# Editing a minibinder against Hymenoptera METTL9

A tryptophan on one of the target's helices stands out at this site, with several aliphatic side chains from the binder's β-sheet gathered around its ring. The target is METTL9 from Hymenoptera, and the binder is a 91-residue minibinder. All structures and binding effects here are computed, not measured, and may be mistaken.

Target sequence: MASTSSPPPKCTCQLSDSEDMRSSEAVKNYRPHGSLARLLWEKQRADERLLGYDKTRWYTIDESKIREDILRLWVPLGSGPRHDQPDETAEGFLITSTERSDSLPLQAWHSLARSALSWFISRTSINGLLGRGSMHVFSSEQFQRLMSASGFSGPWHSLVDLGAGDGATTAHVAQLFGRVYATDISAPMRWALAKRKFTVLDVDKWDRVAPFNVILCLNLLDRCDRPSTLLRQLRAALAPGGRLVIALVLPFSPYVEVGERGDHKPSEYLPIKGTGLEGQIAGLVDRVFGPVGLKCLAWSKLPYLCEGDLGQAYYFLDDVIFVLESHEEEPCRNGLRRDPDMQTQRY

Starting binder: MNVKVTKNLVVLRKVHKNKKTGDIEKMILIINKETGYSLVVFATVKPDGRQEIKPFPEEGFKLTEENIEEIKEVLKEMGVDFEKVKKQVEN

Computed backbone of the complex, before any changes:
Amino acid sequence: MASTSSPPPKCTCQLSDSEDMRSSEAVKNYRPHGSLARLLWEKQRADERLLGYDKTRWYTIDESKIREDILRLWVPLGSGPRHDQPDETAEGFLITSTERSDSLPLQAWHSLARSALSWFISRTSINGLLGRGSMHVFSSEQFQRLMSASGFSGPWHSLVDLGAGDGATTAHVAQLFGRVYATDISAPMRWALAKRKFTVLDVDKWDRVAPFNVILCLNLLDRCDRPSTLLRQLRAALAPGGRLVIALVLPFSPYVEVGERGDHKPSEYLPIKGTGLEGQIAGLVDRVFGPVGLKCLAWSKLPYLCEGDLGQAYYFLDDVIFVLESHEEEPCRNGLRRDPDMQTQRY
Amino acid sequence: MNVKVTKNLVVLRKVHKNKKTGDIEKMILIINKETGYSLVVFATVKPDGRQEIKPFPEEGFKLTEENIEEIKEVLKEMGVDFEKVKKQVEN
């Protein structure tokens, strides 16, 4: 007896499309015997999840969870009429990452000197993702939109990017500046930065070249041992009228590659409060940036995109990016905090 | 990035162009539904048209009367020479 069901209107309009979707679900419980087959199969499953992900979530916030004075500083960075789509630069990163990820199994099987693929993935994929490949934070257009919203009018003389990785994000904005400096703790990354013709600074002495007109600190504060100390150094290194750009994955979850006790924990903890991404934004402004004399002028949400590997075409995390200025009248003391106990002492 | 299920096989196929080299890189994973053993085939087409085919059959993967025509069809759709793959599976 022939089937009389009609195809769905739009999402599965062909039998082959319906068959492929059903085959993927039916094969969810299948596990190939060989390690290479398992790697390829599990990567396919991961990449299918990426295809189903709603990327508008990368650029959207729950406005009802954000205090009004903070919300007024929000700068939507998504593309399109609703400001919620990846732009061409982000899409180019995803395409390139997907293509390279798809090439990795062939390249790995060509190399007799490489470690086993399953061994490599199991040791590095969870915690090594953010430090191994190219990263993407913003396009030139997104950066310029943020800087404009912050009232930055130049001079566009000097930029430093701390923890710049291979410099891929830095390169999107490097042409705007007369001099581009970068640091990274990783020697391979410093070599990549030098190839881009950036001036590579010593991680321990980067501020000897200060002041800088713009400082980028992108996804570094959750990875460094002394983030409060670094914040003070960042503020001190700003030129008059300069801007500090900080990106952080939220909810905040600090992780240090090698902690003092080998426990991956930092020596200083940022006093961030708040539930979830939206709840922590005000806490960052009030309890982290304000006390060190940094005033938030603009902020946004966007994805922190990471180059994929043998396991997945690309990775992403929810980033929040802030544009800050030095506020020299802001004391390092807690005298003007919104702490109820402190307010009763002001007469 | 296509998963295809046939009478005897589960097949994963991918094709992409390597922008650094200009190579067209093809990957085919063929899984025997009954046994779970698999054959992986990597194929590379160079910019000058030369082809390199590297089959990796798992020990236990067999060409059978039931699956051989399905495997031929999958490889033909991907532009991969079945006879070169057959040699490696049967060696």

At the start, binder Val3, Val10 and Leu29 rest on that tryptophan, target Trp41. Binder Phe42 and Phe56 meet target Trp109, and binder Tyr37 lies against target His33, in a loop. Every edit is to the binder, and each mutant is made from and compared with the baseline, the best design so far.

## Ser32 and Ile40

With serine in place of Asn32 and isoleucine in place of Val40, predicted binding is weaker. On strand 4, Ile40 keeps valine's contacts with target Leu36 and Leu40 and adds Ala37, while Ser32 gives up a faint contact with target Tyr30. Farther away, binder His16 and Glu25 lose their hydrogen bonds to target Ser103, which may outweigh the added packing.

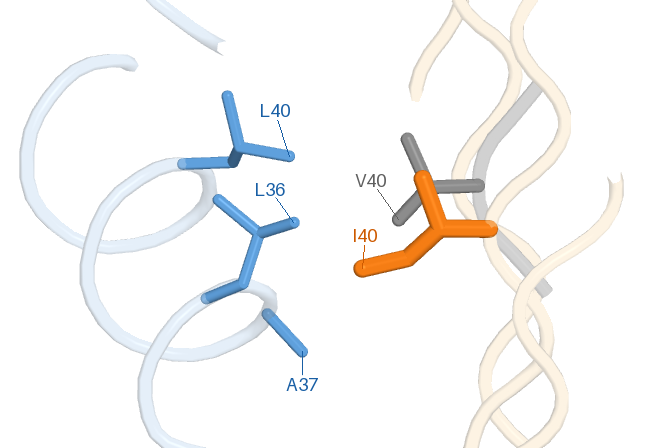
Isoleucine (orange) in place of Val40 (gray), with target Leu36, Ala37 and Leu40 in blue. Dashes in these pictures mark polar contacts in a single prediction; some don't hold up in repeat predictions, and the text doesn't count them.

## Val29 and Lys37

Valine in place of Leu29 and lysine in place of Tyr37 make a far poorer predicted binder. The shorter Val29, on strand 3, still meets target Ala37 but trades Trp41 for Leu40. Lys37 finds no lasting partner, and target His33 loses both the tyrosine and a hydrogen bond from the backbone of binder Thr35. Either edit could be responsible.

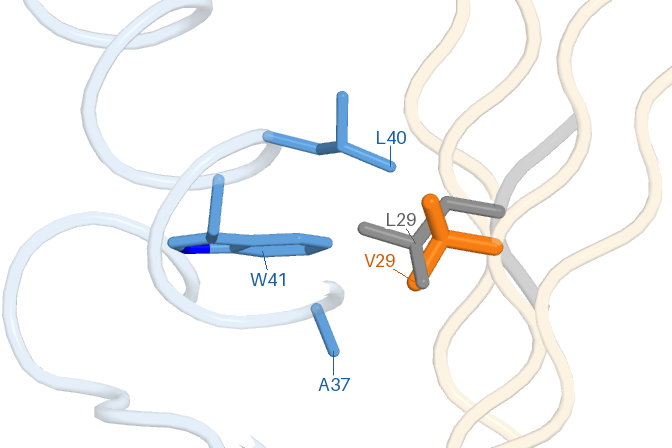
Valine in place of Leu29, beside target Ala37, Leu40 and Trp41.

## Gln36 and Asn37

Glutamine in place of Gly36, together with asparagine in place of Tyr37, gives stronger predicted binding. Glycine only grazes the target loop, whereas Gln36 lies against target Tyr30 and Arg31, hydrogen-bonds to the Arg31 backbone and pairs its own backbone with that of His33. Asn37 keeps little of tyrosine's contact with target His33. The new bonds plausibly tie strand 4 to the loop's exposed backbone, though the edits are not tested separately. Both enter the baseline.

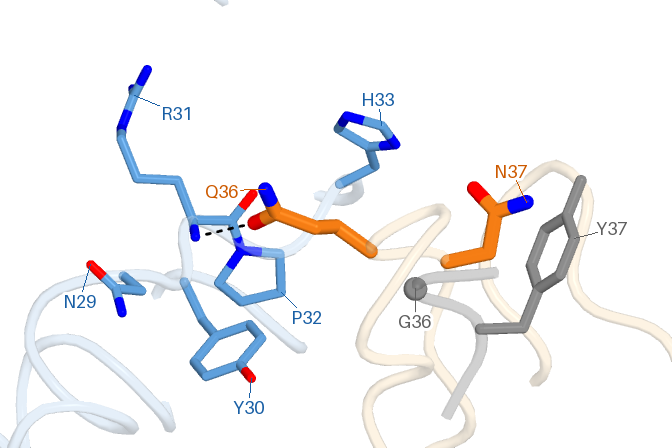
Glutamine in place of Gly36 and asparagine in place of Tyr37, along target Asn29 to His33.

## Thr14 and Met29

When the binder has threonine in place of Lys14 and methionine in place of Leu29, predicted binding is much weaker. No reliable bound arrangement emerges, so only the old contacts offer clues. Threonine cannot reproduce lysine's salt bridges from strand 2 to target Asp47 and Asp102, and flexible methionine may fit less snugly than leucine against target Ala37 and Trp41.

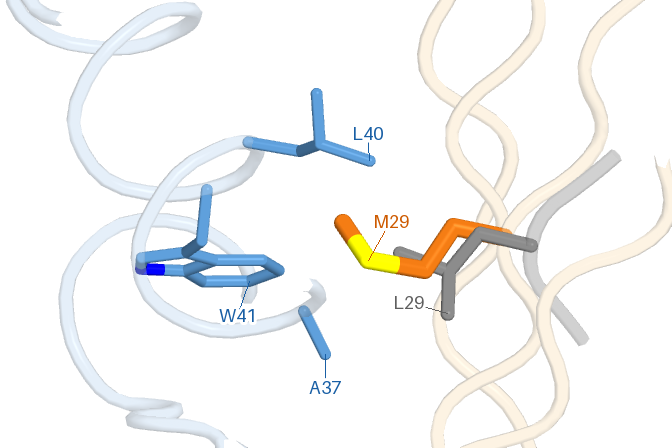
Methionine in place of Leu29, near target Ala37, Leu40 and Trp41.

## Gly36 and Asn78

The mutant with glycine in place of Gln36 and asparagine in place of Met78 is a much poorer predicted binder. Its position on the target is uncertain. Glycine removes the side chain that engages target Tyr30 and Arg31, yet the starting design forms an interface without it. Met78, in the binder's helix, has no regular target contact, so a polar replacement might instead unsettle the fold.

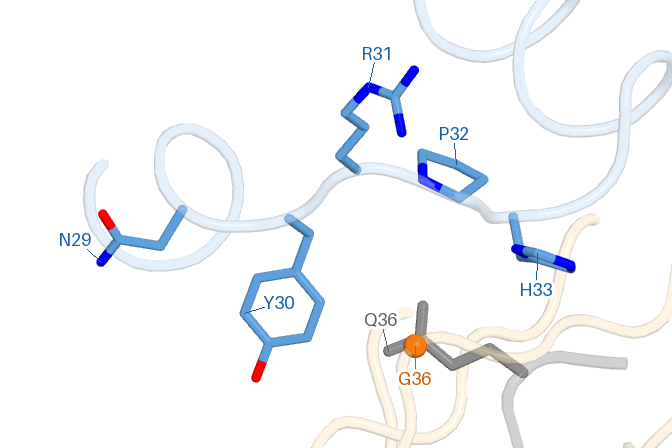
Glycine in place of Gln36, next to target Asn29 to His33.

## Asn27 and Met29

Asparagine in place of Met27 and methionine in place of Leu29 leave predicted binding far weaker. In the baseline, these strand 3 neighbours cover a hydrophobic helix face, Met27 on target Leu40 and Leu29 on target Ala37 and Trp41. The mutant cannot be placed with confidence. Polar asparagine probably suits this face badly, and Met29 again comes with a second edit, so its share is unknown.

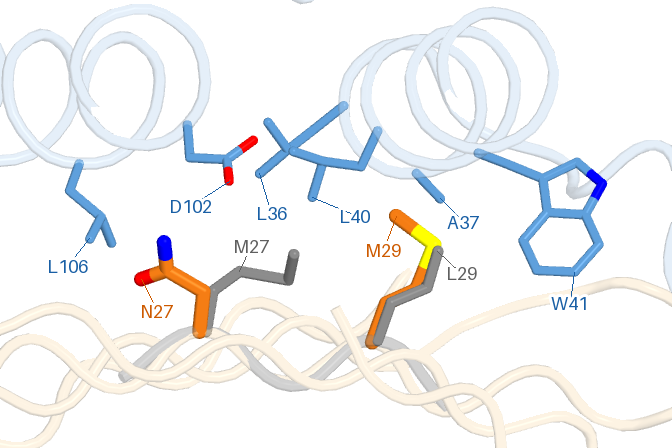
Asparagine in place of Met27 and methionine in place of Leu29, overlaid on the baseline pose near target Leu36, Ala37, Leu40 and Trp41.

## Glu5 and Ile44

Glutamate in place of Val5 and isoleucine in place of Thr44 produce a better predicted binder. On strand 1, Glu5 only brushes target Ala26 and Tyr30, giving up valine's packing on Ala26. On strand 4, threonine's marginal contact with target His110 gives way to isoleucine against target Leu106. Binder Lys54 also gains that leucine, and binder Phe56 gains target His110 and Ala113. Fuller packing on this helix is the likelier cause, but neither edit is isolated. Both are carried forward.

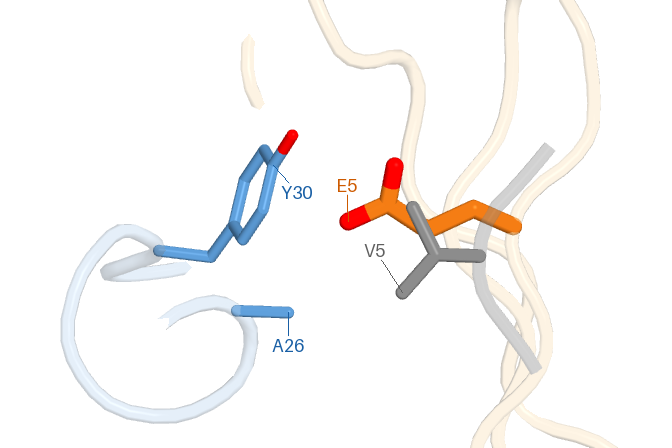
Glutamate in place of Val5, by target Ala26 and Tyr30.

## Met3 and Tyr25

With methionine in place of Val3 and tyrosine in place of Glu25, the design is a poorer predicted binder. Met3 touches target Trp41 as valine does. Tyr25, on strand 3, exchanges a hydrogen bond to target Ser103 for contact with Leu106, and binder Asn2 loses its bond to target Gln44. The extra nonpolar contact apparently does not repay these polar losses.

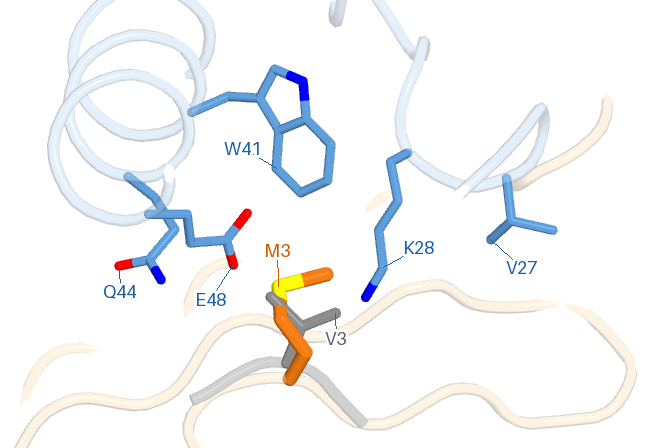
Methionine in place of Val3, with target Val27, Trp41 and Gln44.

## Ser18 and Phe33

Serine in place of Asn18 plus phenylalanine in place of Lys33 makes predicted binding much weaker. Ser18 loses only a glancing contact with target Ser103, and Phe33, in a loop, sits on target Tyr30 as lysine does. Elsewhere, binder Lys54 leaves target Leu106 and binder Phe56 leaves target His110, while other packing forms. These shifts do not explain so large a drop.

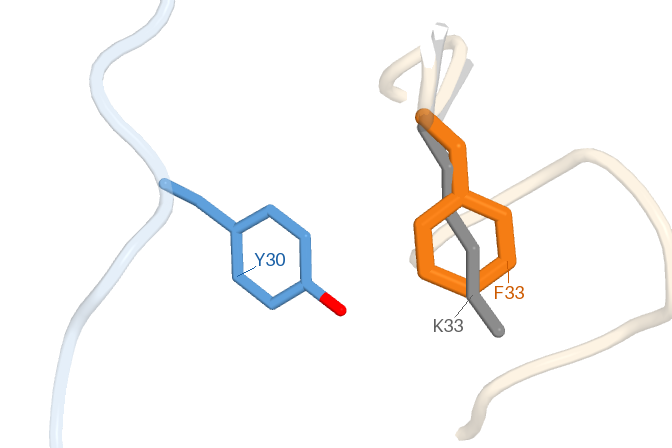
Phenylalanine in place of Lys33, beside target Tyr30.

## Met12 and Leu38

Putting methionine in place of Leu12 and leucine in place of Ser38 yields a far poorer predicted binder. The complex is too uncertain to show new contacts. In the baseline, Leu12 on strand 2 lies against target Trp41 and Gln44, while little Ser38 just reaches target Pro32, His33 and Ala37. A leucine there may crowd the target loop, although Met12 could also contribute.

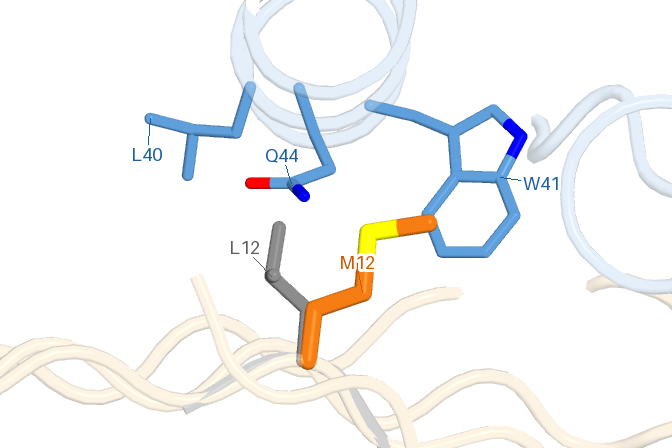
Methionine in place of Leu12, overlaid on the baseline pose with target Leu40, Trp41 and Gln44.

## Lys12 and Tyr59

For lysine in place of Leu12 and tyrosine in place of Glu59, predicted binding is far weaker. No dependable pose is found. Lysine replaces a hydrophobic partner of target Trp41 with a positive charge that target Arg45 might repel. Tyrosine adds bulk where Glu59, in a binder loop, fits against target His33 and Gly34.

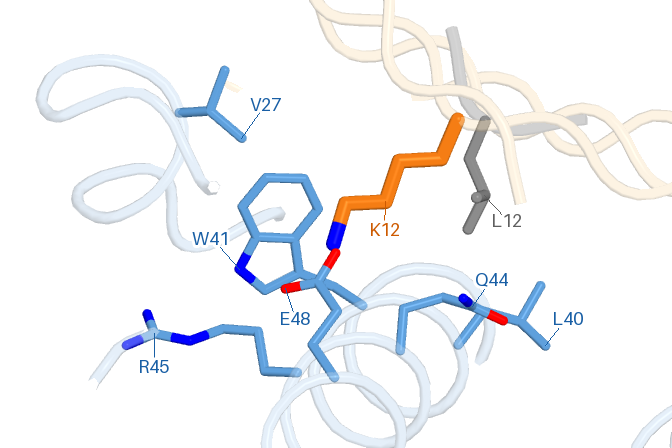
Lysine in place of Leu12, near target Trp41, Gln44, Arg45 and Glu48.

## Gln2 and Tyr36

Glutamine in place of Asn2 and tyrosine in place of Gln36 result in weaker predicted binding. Gln2 drops asparagine's hydrogen bond to target Gln44. Tyr36 preserves the packing on target Tyr30 and His33 and the backbone pairing with His33, but lacks the bond to the Arg31 backbone. This suggests that the reach of a side-chain amide matters at one or both positions.

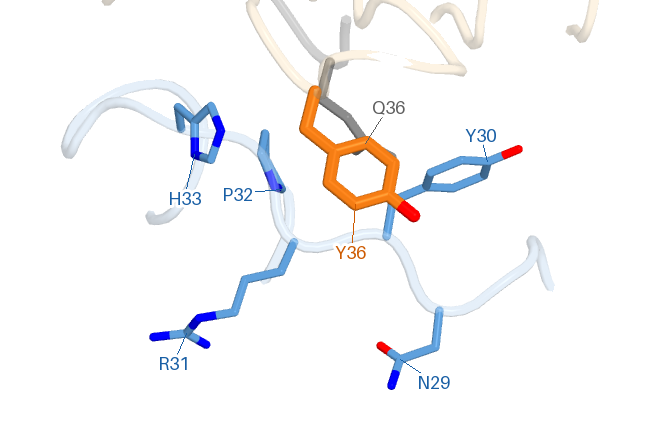
Tyrosine in place of Gln36, along target Asn29 to His33.

## Asp31 and Thr42

Carrying aspartate in place of Ile31 and threonine in place of Phe42, this mutant is a much poorer predicted binder. It has no trustworthy placement on the target. In the baseline, Ile31 bridges target Pro32 and Trp41, and Phe42 spans target Leu36, Leu106 and Trp109. Burying a carboxylate is costly and threonine cannot fill a ring's space, so both hydrophobic patches probably suffer.

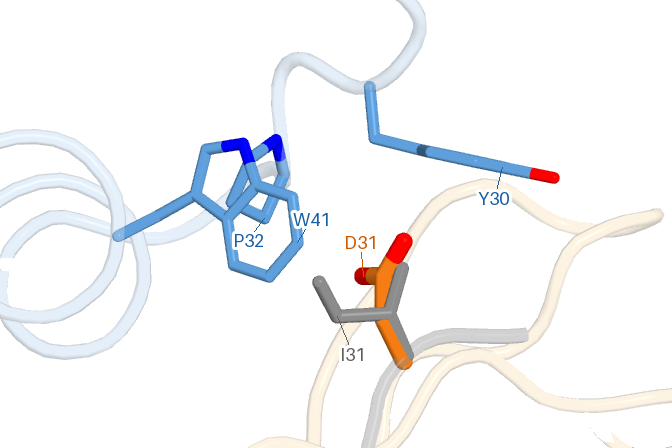
Aspartate in place of Ile31, overlaid on the baseline pose by target Tyr30, Pro32 and Trp41.

## Gln25 and Arg36

With glutamine in place of Glu25 and arginine in place of Gln36, predicted binding comes out weaker. Gln25 merely skims target Ser103, losing the hydrogen bond. Arg36 holds on to target Tyr30 and His33 but bonds to the backbone of Asn29 instead of Arg31. Binder Val3 and Val10 also come off target Trp41, perhaps because the sheet sits differently.

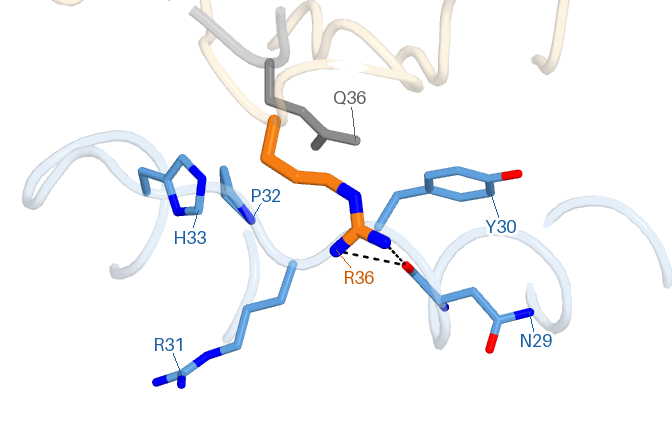
Arginine in place of Gln36, with target Asn29 to His33.

## His14 and Thr56

Histidine in place of Lys14 and threonine in place of Phe56 give a far poorer predicted binder. His14 still touches target Asp102 and avoids lysine's closeness to the like charge of target Lys43, but the salt bridge is gone. On strand 5, Thr56 hardly reaches target Trp109, whereas phenylalanine covers target Leu36, His110 and Ala113. Both losses may count.

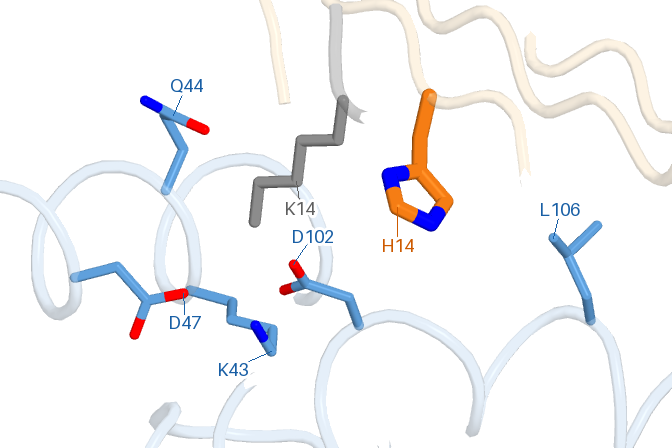
Histidine in place of Lys14, near target Lys43, Asp47 and Asp102.

## Asp12 and Leu54

Aspartate in place of Leu12 and leucine in place of Lys54 leave predicted binding about unchanged. Asp12 loses target Trp41 but hydrogen-bonds to Gln44 and forms a salt bridge with Arg45. Position 54, on strand 5, moves from target Leu106 to His110. The new polar contacts may offset the lost packing. Neither edit is kept.

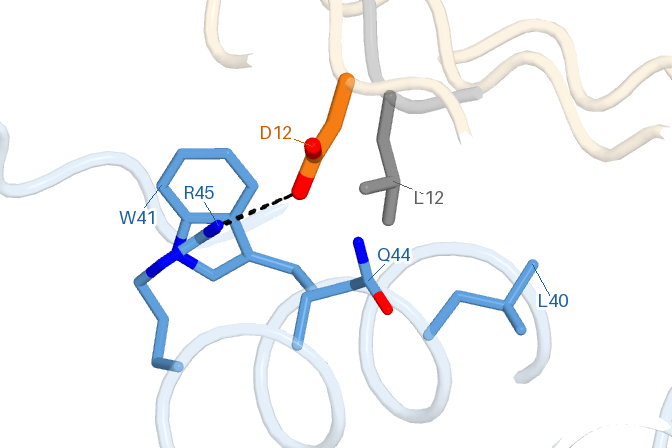
Aspartate in place of Leu12, with target Leu40, Trp41, Gln44 and Arg45.

## Glu5, Gln36, Asn37 and Ile44 together

The best design has glutamate in place of Val5, glutamine in place of Gly36, asparagine in place of Tyr37 and isoleucine in place of Thr44. It is a far better predicted binder than the start, and its interface is modelled with confidence.

Final binder: MNVKETKNLVVLRKVHKNKKTGDIEKMILIINKETQNSLVVFAIVKPDGRQEIKPFPEEGFKLTEENIEEIKEVLKEMGVDFEKVKKQVEN

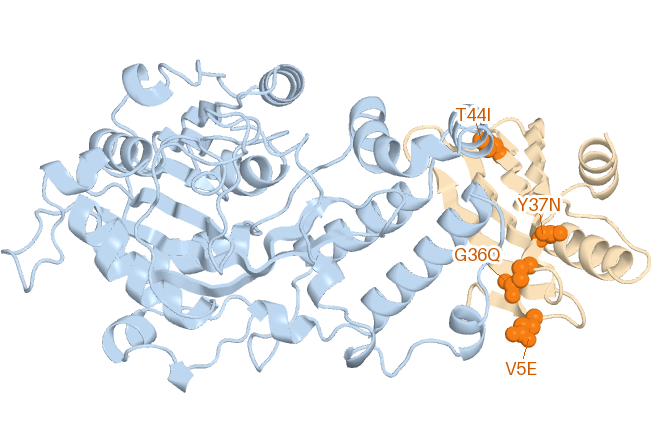
The final complex, with the target pale blue, the binder pale orange and side chains that differ from the start as orange spheres.

## What this target wants

The predictions favor a hydrophobic sheet face over both target tryptophans. Binder Met27, Leu29 and Ile31 supply nonpolar cover for target Leu40 and Trp41, helped by binder Val3 and Val10. The rings of binder Phe42 and Phe56, with branched Ile44, cover the patch around target Leu36, Leu106 and Trp109.

Around this core they favor well-placed polar groups: binder Gln36 for the backbone of target Arg31, binder Lys14 for target Asp102, binder Glu25 for target Ser103 and binder Asn2 for target Gln44. Binder position 12 accepts leucine or, at least alongside Leu54, an aspartate paired with target Arg45.

Because the edits come in pairs, each preference is an inference. The predictions argue against smaller or polar residues in the core, a positive charge at binder position 12, bulk at 38, and tyrosine or arginine at 36. Added packing that comes at the expense of the surrounding hydrogen bonds tends to go with weaker predicted binding.